The target is a DUF6896 domain-containing protein from Streptomyces: MTDDQAAVEREVSLALNAFRAGREAMARHFGAASAAHFLRAVLDGARPREGTTSEGLEYFVHGVGYTITLADGGEVHLDAERSGGECFKAYDICLYLETAGHVACPDAAPVRAELRRRAQRGELVAVDHGAYLLPEGPAATRG

We start from this 66-residue minibinder: MSEKELQQADNAIIILSPVVRNAKKQGKKVDKKFIRMNVRVLLKKKGIDSKLVEEFVFRELVRKYL

A model of the two together, with the target as the first chain:
């Protein structure tokens, strides 16, 4: 394993932990188990599309998912998966890493390769169009 | 799409996502025409002549922001 590959592995794990934190904040704010549930409330006009969570995190719900900005300034982009979870693509990881200040000019290629390796090992579930379900993972047990 | 085309598409989405997001924040009219023009301009600037890349990037940005 090269130093560059090890750095990408660490960066992907860092982003996935951030994605789980963003999902938890949105679920807490909306009182819902998943994006599928609170997206319907927003589309029905019962809840606002834009706002601030109780932790002070700004969010925006768009047509297929949401964005939430974490305390580190990193932007988390997650889509609602029809089966009930959240999903993401390689470029969503790159956007978080850039906006959080971890990587100035992220490259999607090594990120996509790492996600593919994790999926081949059964550590991620691949879904349609190059997306992956956001796993609970070992780091997801933190508060 | 080929691995090269996938890399080109992902990188274009990374570059264009802030462009689209900032345009929306500024109150500009962001519609499918705005997005497609920005995709075409970027791909032409990078010498990418692939309809598959153009359509993939266009559809992802429309889905995310419209």
């Amino acid at each position: 394993m090269t130093d560059d590959q090890a750095a990408v592995e660490r960066e992907v794990s860092l982003a996935l932990n951030a994605f789980r934190a963003g999902r938890e904040a949105m679920a807490r704010h909306f009182g819902a188990a998943s994006a599928a549930h609170f997206l319907r409330a927003v589309l029905d006009g019962a809840r606002p599309r834009e706002g601030t969570t109780s932790e002070g995190l700004e969010y925006f719900v768009h047509g297929v998912g949401y964005t939430i900005t974490l305390a580190d300034g990193g932007e988390v982009h997650l889509d609602a998966e029809r089966s009930g979870g959240e999903c993401f693509k390689a470029y969503d990881i790159c956007l978080y890493l850039e906006t959080a200040g971890h990587v100035a000019c992220p490259d999607a290629a090594p990120v996509r390769a790492e996600l593919r390796r994790r999926a081949q090992r059964g550590e991620l579930v691949a879904v349609d169009h190059g997306a992956y379900l956001l796993p609970e993972g070992p780091a997801a047990t933190r508060g | 799409m080929s691995e090269k085309e996938l890399q080109q598409a992902d990188n274009a989405i990374i570059i264009l996502s802030p462009v689209v997001r900032n345009a929306k924040k500024q109150g500009k009219k962001v519609d499918k025409k705005f997005i497609r023009m920005n995709v075409r301009v970027l791909l032409k600037k990078k010498g990418i002549d692939s309809k598959l890349v153009e359509e993939f990037v266009f559809r992802e940005l429309v889905r995310k922001y419209l």

The binder's first helix lies against target Tyr91, Cys94, Leu95 and Ala108, with salt bridges to target Arg112 and Arg116 at one end and Glu75 at the other. Its third helix reaches target Val64, Asp79, Lys89, Tyr91 and Asp92. All structures and outcomes here are computed, with no experiment behind them. Each mutant of the binder is compared with the baseline, the best design so far.

Will Lys64Arg/Tyr65Phe let the binder engage the target more strongly?

Prediction: Yes, more strongly. Arg64 keeps lysine's salt bridge to target Asp92, leaves Tyr91, and adds a bridge to target Glu75 plus hydrogen bonding and packing with His77. Binder position 65 only grazes the target before and after. Arginine's broad charged group may explain the gain, though the replacements are not separated here. Both enter the baseline.

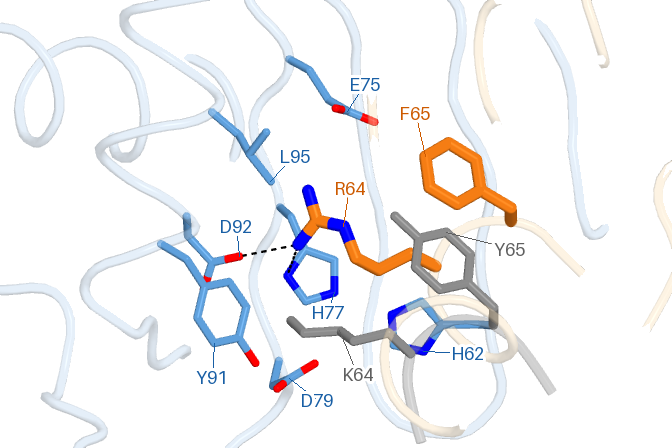
Lys64Arg/Tyr65Phe near target Glu75, His77 and Asp92, with old side chains gray, new ones orange and target residues blue. Throughout, dashed lines are the polar contacts of just the one model drawn; the text follows the consensus of the predictions, so the two can differ.

Which better describes the Gln7Asp/Pro18Ser mutant: a stronger binder than the baseline, or a weaker one?

Prediction: A stronger binder. Gln7 rests on target Ala109, whereas Asp7 pairs with target Arg112 despite the like charge of Asp107 nearby. Binder position 18 stays peripheral, but removing a proline may ease the helix. Either could help, and both are carried forward.

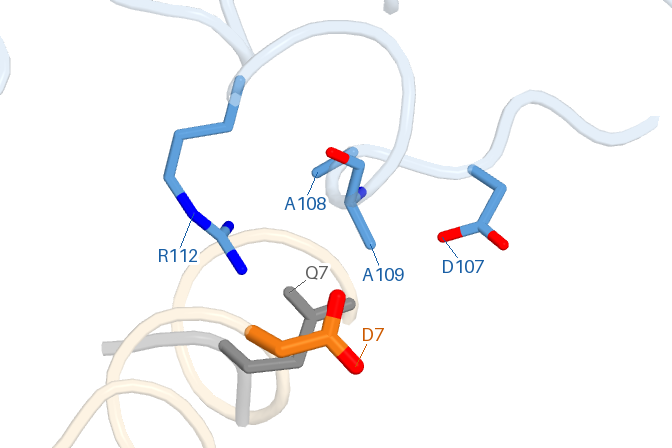
Gln7Asp beside target Asp107, Ala109 and Arg112.

How would binding shift if the binder took on Ile13Trp/Arg21His?

Prediction: It would likely weaken a great deal. Trp13 keeps target Tyr91 and reaches Leu95, but binder Ile14 and Ser17 lose that leucine, perhaps crowded out. His21 gives up the salt bridge to target Glu75, and binder Arg64 loses its bridge to target Asp92.

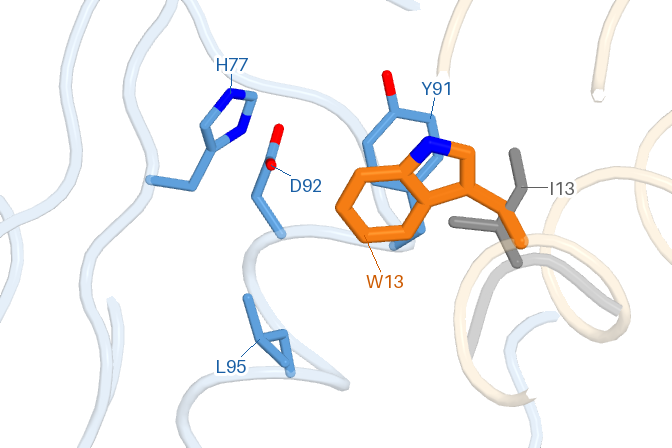
Ile13Trp beside target Tyr91 and Leu95.

Does the Asp10Met/Arg64Tyr mutant bind more tightly than the baseline does?

Prediction: No, far less tightly. Both replacements remove charges, which in the baseline pair with target Arg112 and Asp92 respectively. That is a plausible cause, but the mutant cannot be placed reliably, so its contacts are unknown.

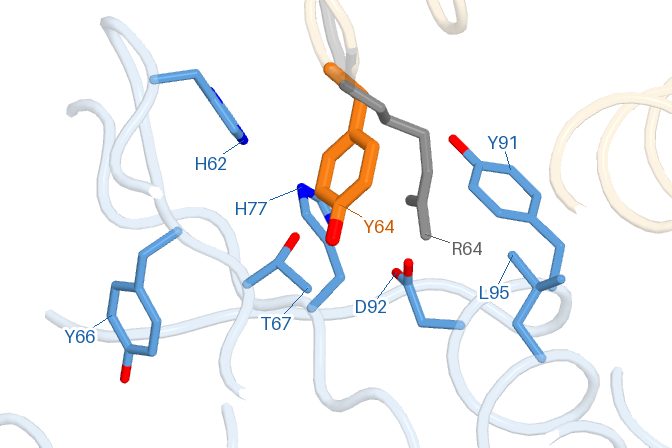
Arg64Tyr, laid onto the earlier design's pose, near target His77, Tyr91 and Asp92.

Will Leu6Phe/Ile14Met give the binder a stronger hold on the target?

Prediction: No, a much weaker one. In the baseline, Leu6 only brushes target Arg112, while Ile14 nestles among target Tyr91, Cys94 and Leu95. Flexible methionine may suit that patch poorly, but there is no dependable complex in which to check.

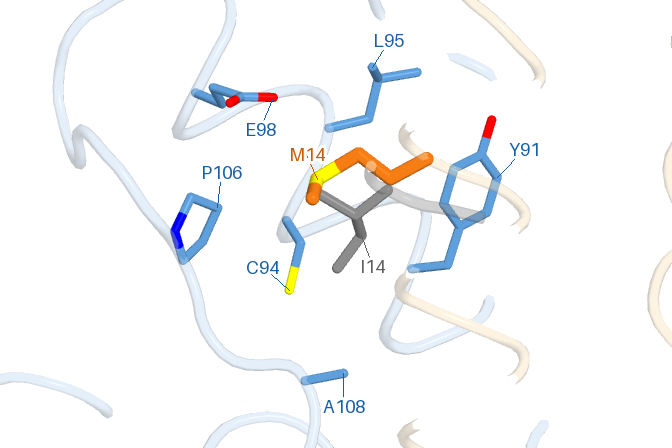
Ile14Met among target Tyr91, Cys94 and Leu95.

Is the Glu60Ser mutant a stronger binder than the baseline, or a weaker one?

Prediction: A stronger binder. Glu60, in the binder's third helix, packs against and hydrogen bonds to target Tyr91, which serine hardly reaches. Binder Arg64 meanwhile trades its hydrogen bond with target His77 for packing against Leu95. These contacts do not clearly explain the gain. Ser60 joins the baseline.

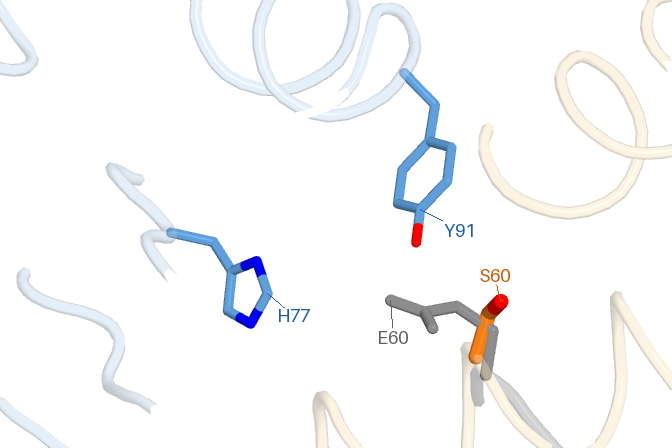
Glu60Ser near target His77 and Tyr91.

How would binding shift with Arg64Met?

Prediction: It would likely weaken sharply. Methionine preserves the packing against target His77 and Leu95 but cannot form arginine's salt bridges to target Glu75 and Asp92. Since this replacement comes alone, we can infer that this acidic spot wants a positive charge.

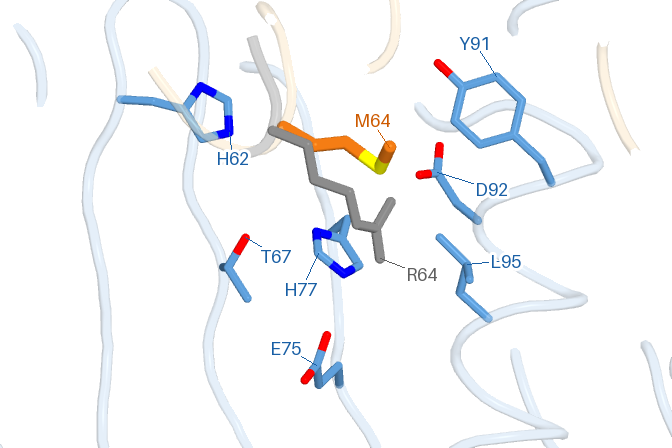
Arg64Met among target Glu75, His77, Asp92 and Leu95.

Does the Ile14Val/Arg63Glu mutant hold the target more tightly than the baseline?

Prediction: No, much less tightly. The shorter Val14 keeps target Tyr91 and Cys94 but loses Leu95. Glu63 still lies against target Val64 and adds a backbone hydrogen bond with His62, yet brings negative charge to an acidic region. Binder Arg64 also loses its bridge to target Glu75. Either replacement could be responsible.

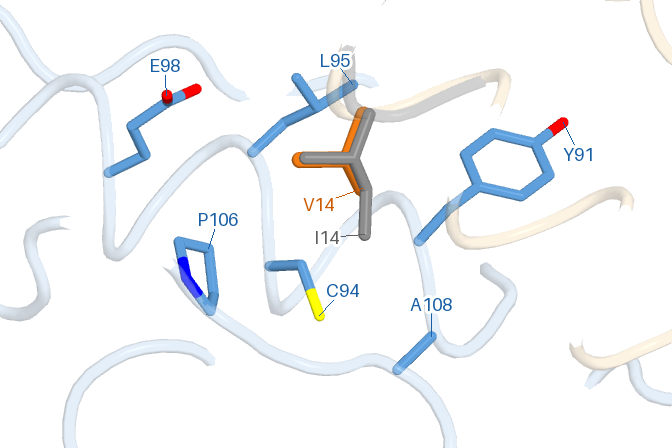
Ile14Val beside target Tyr91, Cys94 and Leu95.

Will Ile13Leu/Arg21Leu let the binder engage more strongly?

Prediction: No, far less strongly. Leu13 meets target Tyr91 as isoleucine does, while Leu21 reduces a salt bridge with target Glu75 to simple packing. Binder Arg64 loses its bridge there too, and binder Ile14 slips off target Leu95. Covering a carboxylate while removing its partners is probably costly.

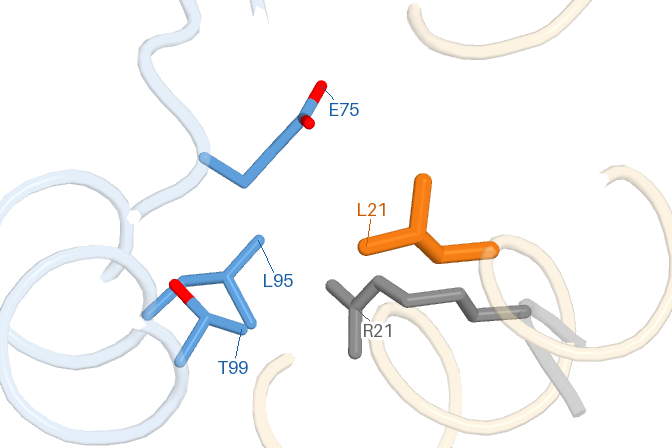
Arg21Leu near target Glu75, Leu95 and Thr99.

Which better describes Leu6Phe/Ser17Glu: a stronger binder than the baseline, or a weaker one?

Prediction: A much weaker binder. The baseline's small Ser17 sits against target Leu95, where a long, charged side chain may not fit. However, no trustworthy arrangement emerges, and Leu6Phe appears in an earlier losing mutant, so it also remains a suspect.

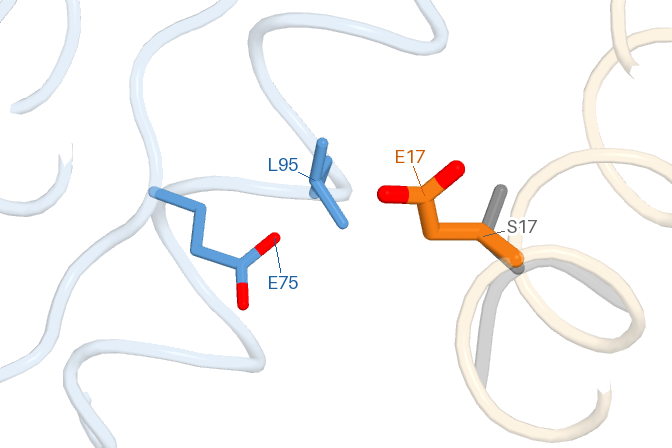
Ser17Glu near target Glu75 and Leu95.

How would binding respond to Arg63Lys?

Prediction: It would probably not shift. Lysine retains the contact with target Val64 and adds a salt bridge to target Asp79, along with packing and a backbone hydrogen bond at His62. Extra contacts need not improve predicted binding, and the baseline keeps Arg63.

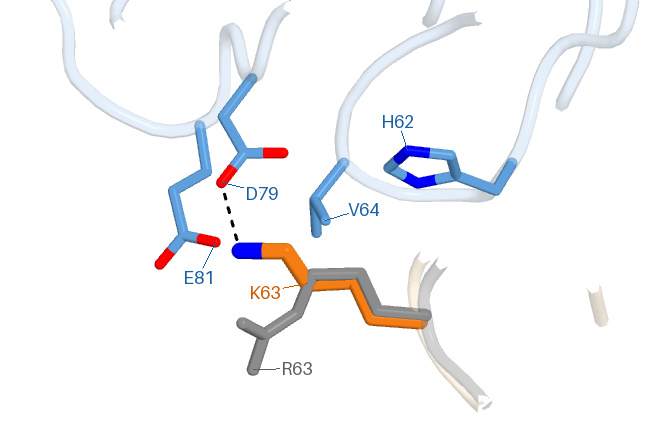
Arg63Lys beside target His62, Val64 and Asp79.

Does the Ser60Ala/Arg64His mutant bind more tightly than the baseline does?

Prediction: No, far less tightly. Ala60 makes fuller contact with target Tyr91 than serine does. His64 lies against target His77 and Tyr91 and hydrogen bonds to Asp92, but arginine's salt bridges disappear. Histidine is short and mostly neutral, so this seems to echo the methionine result.

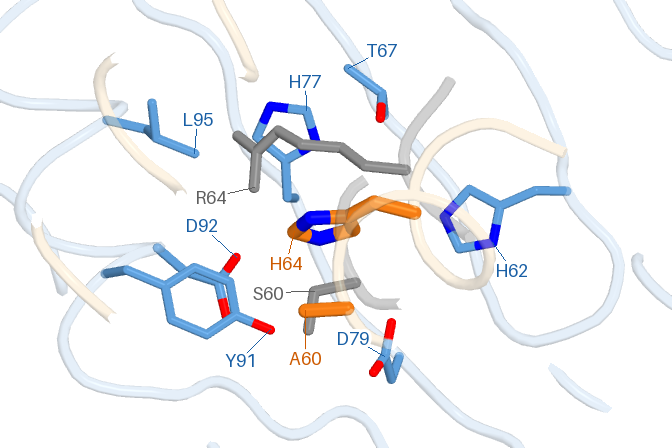
Ser60Ala/Arg64His near target His77, Tyr91 and Asp92.

Will Glu3Asp/Asp10Glu let the binder engage the target more strongly?

Prediction: No, much less strongly. In the baseline, Glu3 pairs with target Arg116, while Asp10 pairs with target Arg112 and fits against Tyr91 and Ala108. The mutant's placement is uncertain, but with both charges preserved, side-chain length is the likely issue.

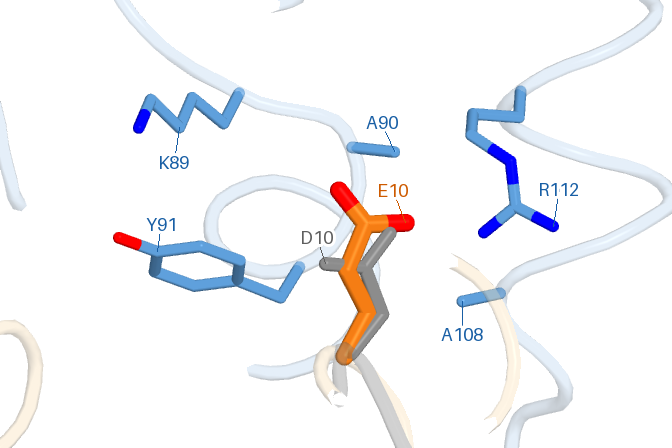
Asp10Glu, laid onto the earlier design's pose, near target Tyr91, Ala108 and Arg112.

Is Leu6Tyr/Ile13Arg a stronger binder than the baseline, or a weaker one?

Prediction: A far weaker binder. A charged side chain replaces the isoleucine resting on target Tyr91, and a ring again replaces the leucine near target Arg112. Either might disturb the fit, and the modelled complex is too uncertain to say which.

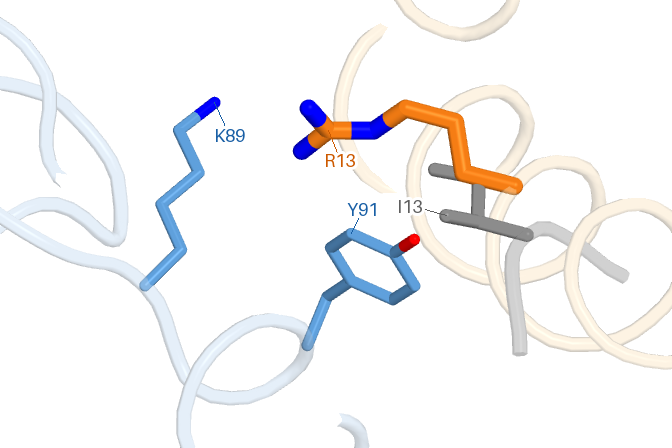
Ile13Arg beside target Lys89 and Tyr91.

How would binding shift if the binder took on Glu3Asp alone?

Prediction: It would probably stay about the same. Asp3 preserves the salt bridge to target Arg116. Binder Leu6 (through a backbone contact) and Asn11 gain hydrogen bonds to target Arg112 and Asp107, while binder Arg64 leaves target Leu95. This points to Asp10Glu, alone or in combination, as the trouble in Glu3Asp/Asp10Glu. The baseline keeps Glu3.

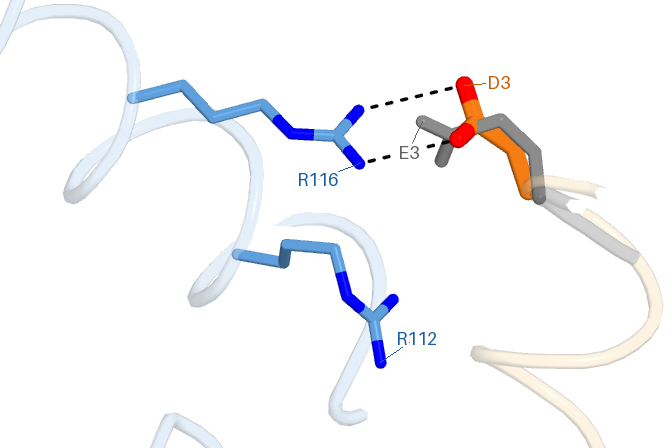
Glu3Asp near target Arg112 and Arg116.

Does the Asp7Leu/Asp10Tyr mutant bind more tightly than the baseline?

Prediction: No, much less tightly. Both aspartates that pair with target Arg112 give way to larger, uncharged residues. Lost charge pairing and crowding are reasonable guesses, with no reliable structure to confirm them.

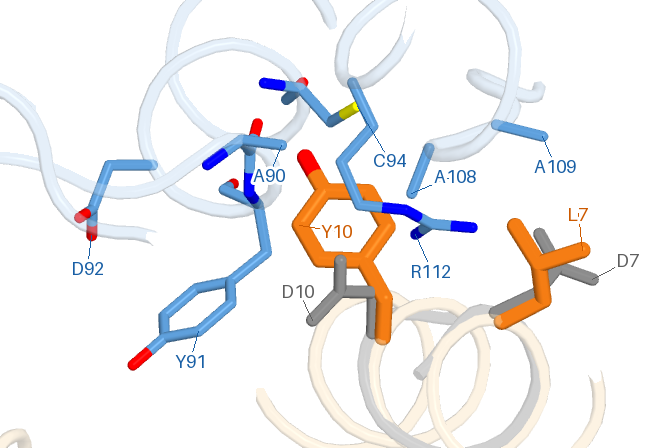
Asp7Leu/Asp10Tyr, laid onto the earlier design's pose, near target Tyr91, Ala108 and Arg112.

Will Asp7Thr/Arg64Lys let the binder engage more strongly?

Prediction: No, less strongly. Thr7 exchanges the salt bridge with target Arg112 for contact with Ala109. Lys64 keeps target Asp92 and meets Tyr91, but loses Glu75, His77 and Leu95. New contacts from binder Leu6, Asn11 and Arg21 do not compensate. The drop is milder than in mutants with a neutral residue at 64, perhaps because the charge survives.

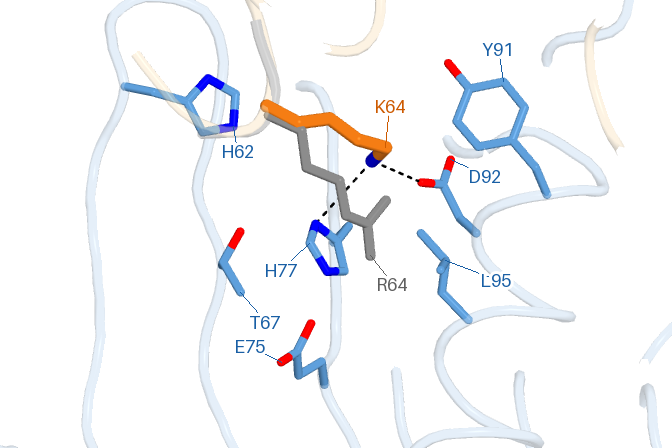
Arg64Lys among target Glu75, His77, Tyr91 and Asp92.

The best design overall carries Gln7Asp/Pro18Ser/Glu60Ser/Lys64Arg/Tyr65Phe and is predicted to bind far better than the start, with a confidently modelled interface: MSEKELDQADNAIIILSSVVRNAKKQGKKVDKKFIRMNVRVLLKKKGIDSKLVEEFVFRSLVRRFL

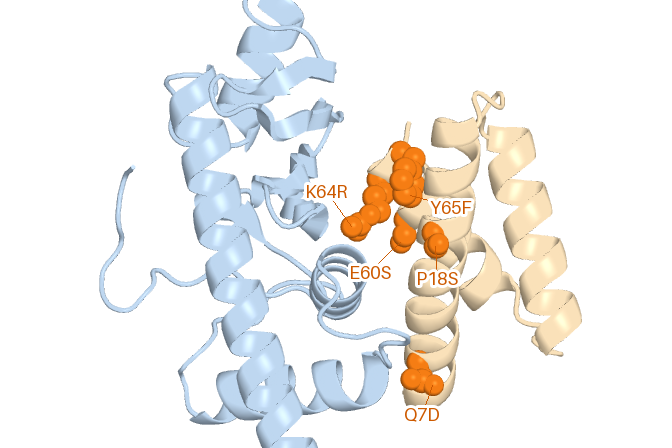
The whole final complex, with the target pale blue, the binder pale orange and side chains that differ from the start as orange spheres.

What, then, does this target want from a binder? The predictions favor a snug hydrophobic center between two oppositely charged regions. In the center, binder Ile13, Ile14 and a small Ser17 cover the patch formed by target Tyr91, Cys94 and Leu95. On one side, acids at binder positions 3, 7 and 10 meet target Arg116 and Arg112; either acid serves at 3, while 10 appears to need aspartate. On the other, binder Arg21 and Arg64 meet target Glu75, with Arg64 also reaching target Asp92 and His77. Nearby, binder position 63 accepts arginine or lysine, and 60 does better with serine than glutamate.

The predictions argue most clearly against removing the positive charge at binder position 64. More tentatively, since the evidence comes from paired replacements, they discourage neutralizing 7, 10 or 21, reshaping the isoleucines at 13 and 14, placing an acid at 17 or 63, and putting an aromatic ring at 6.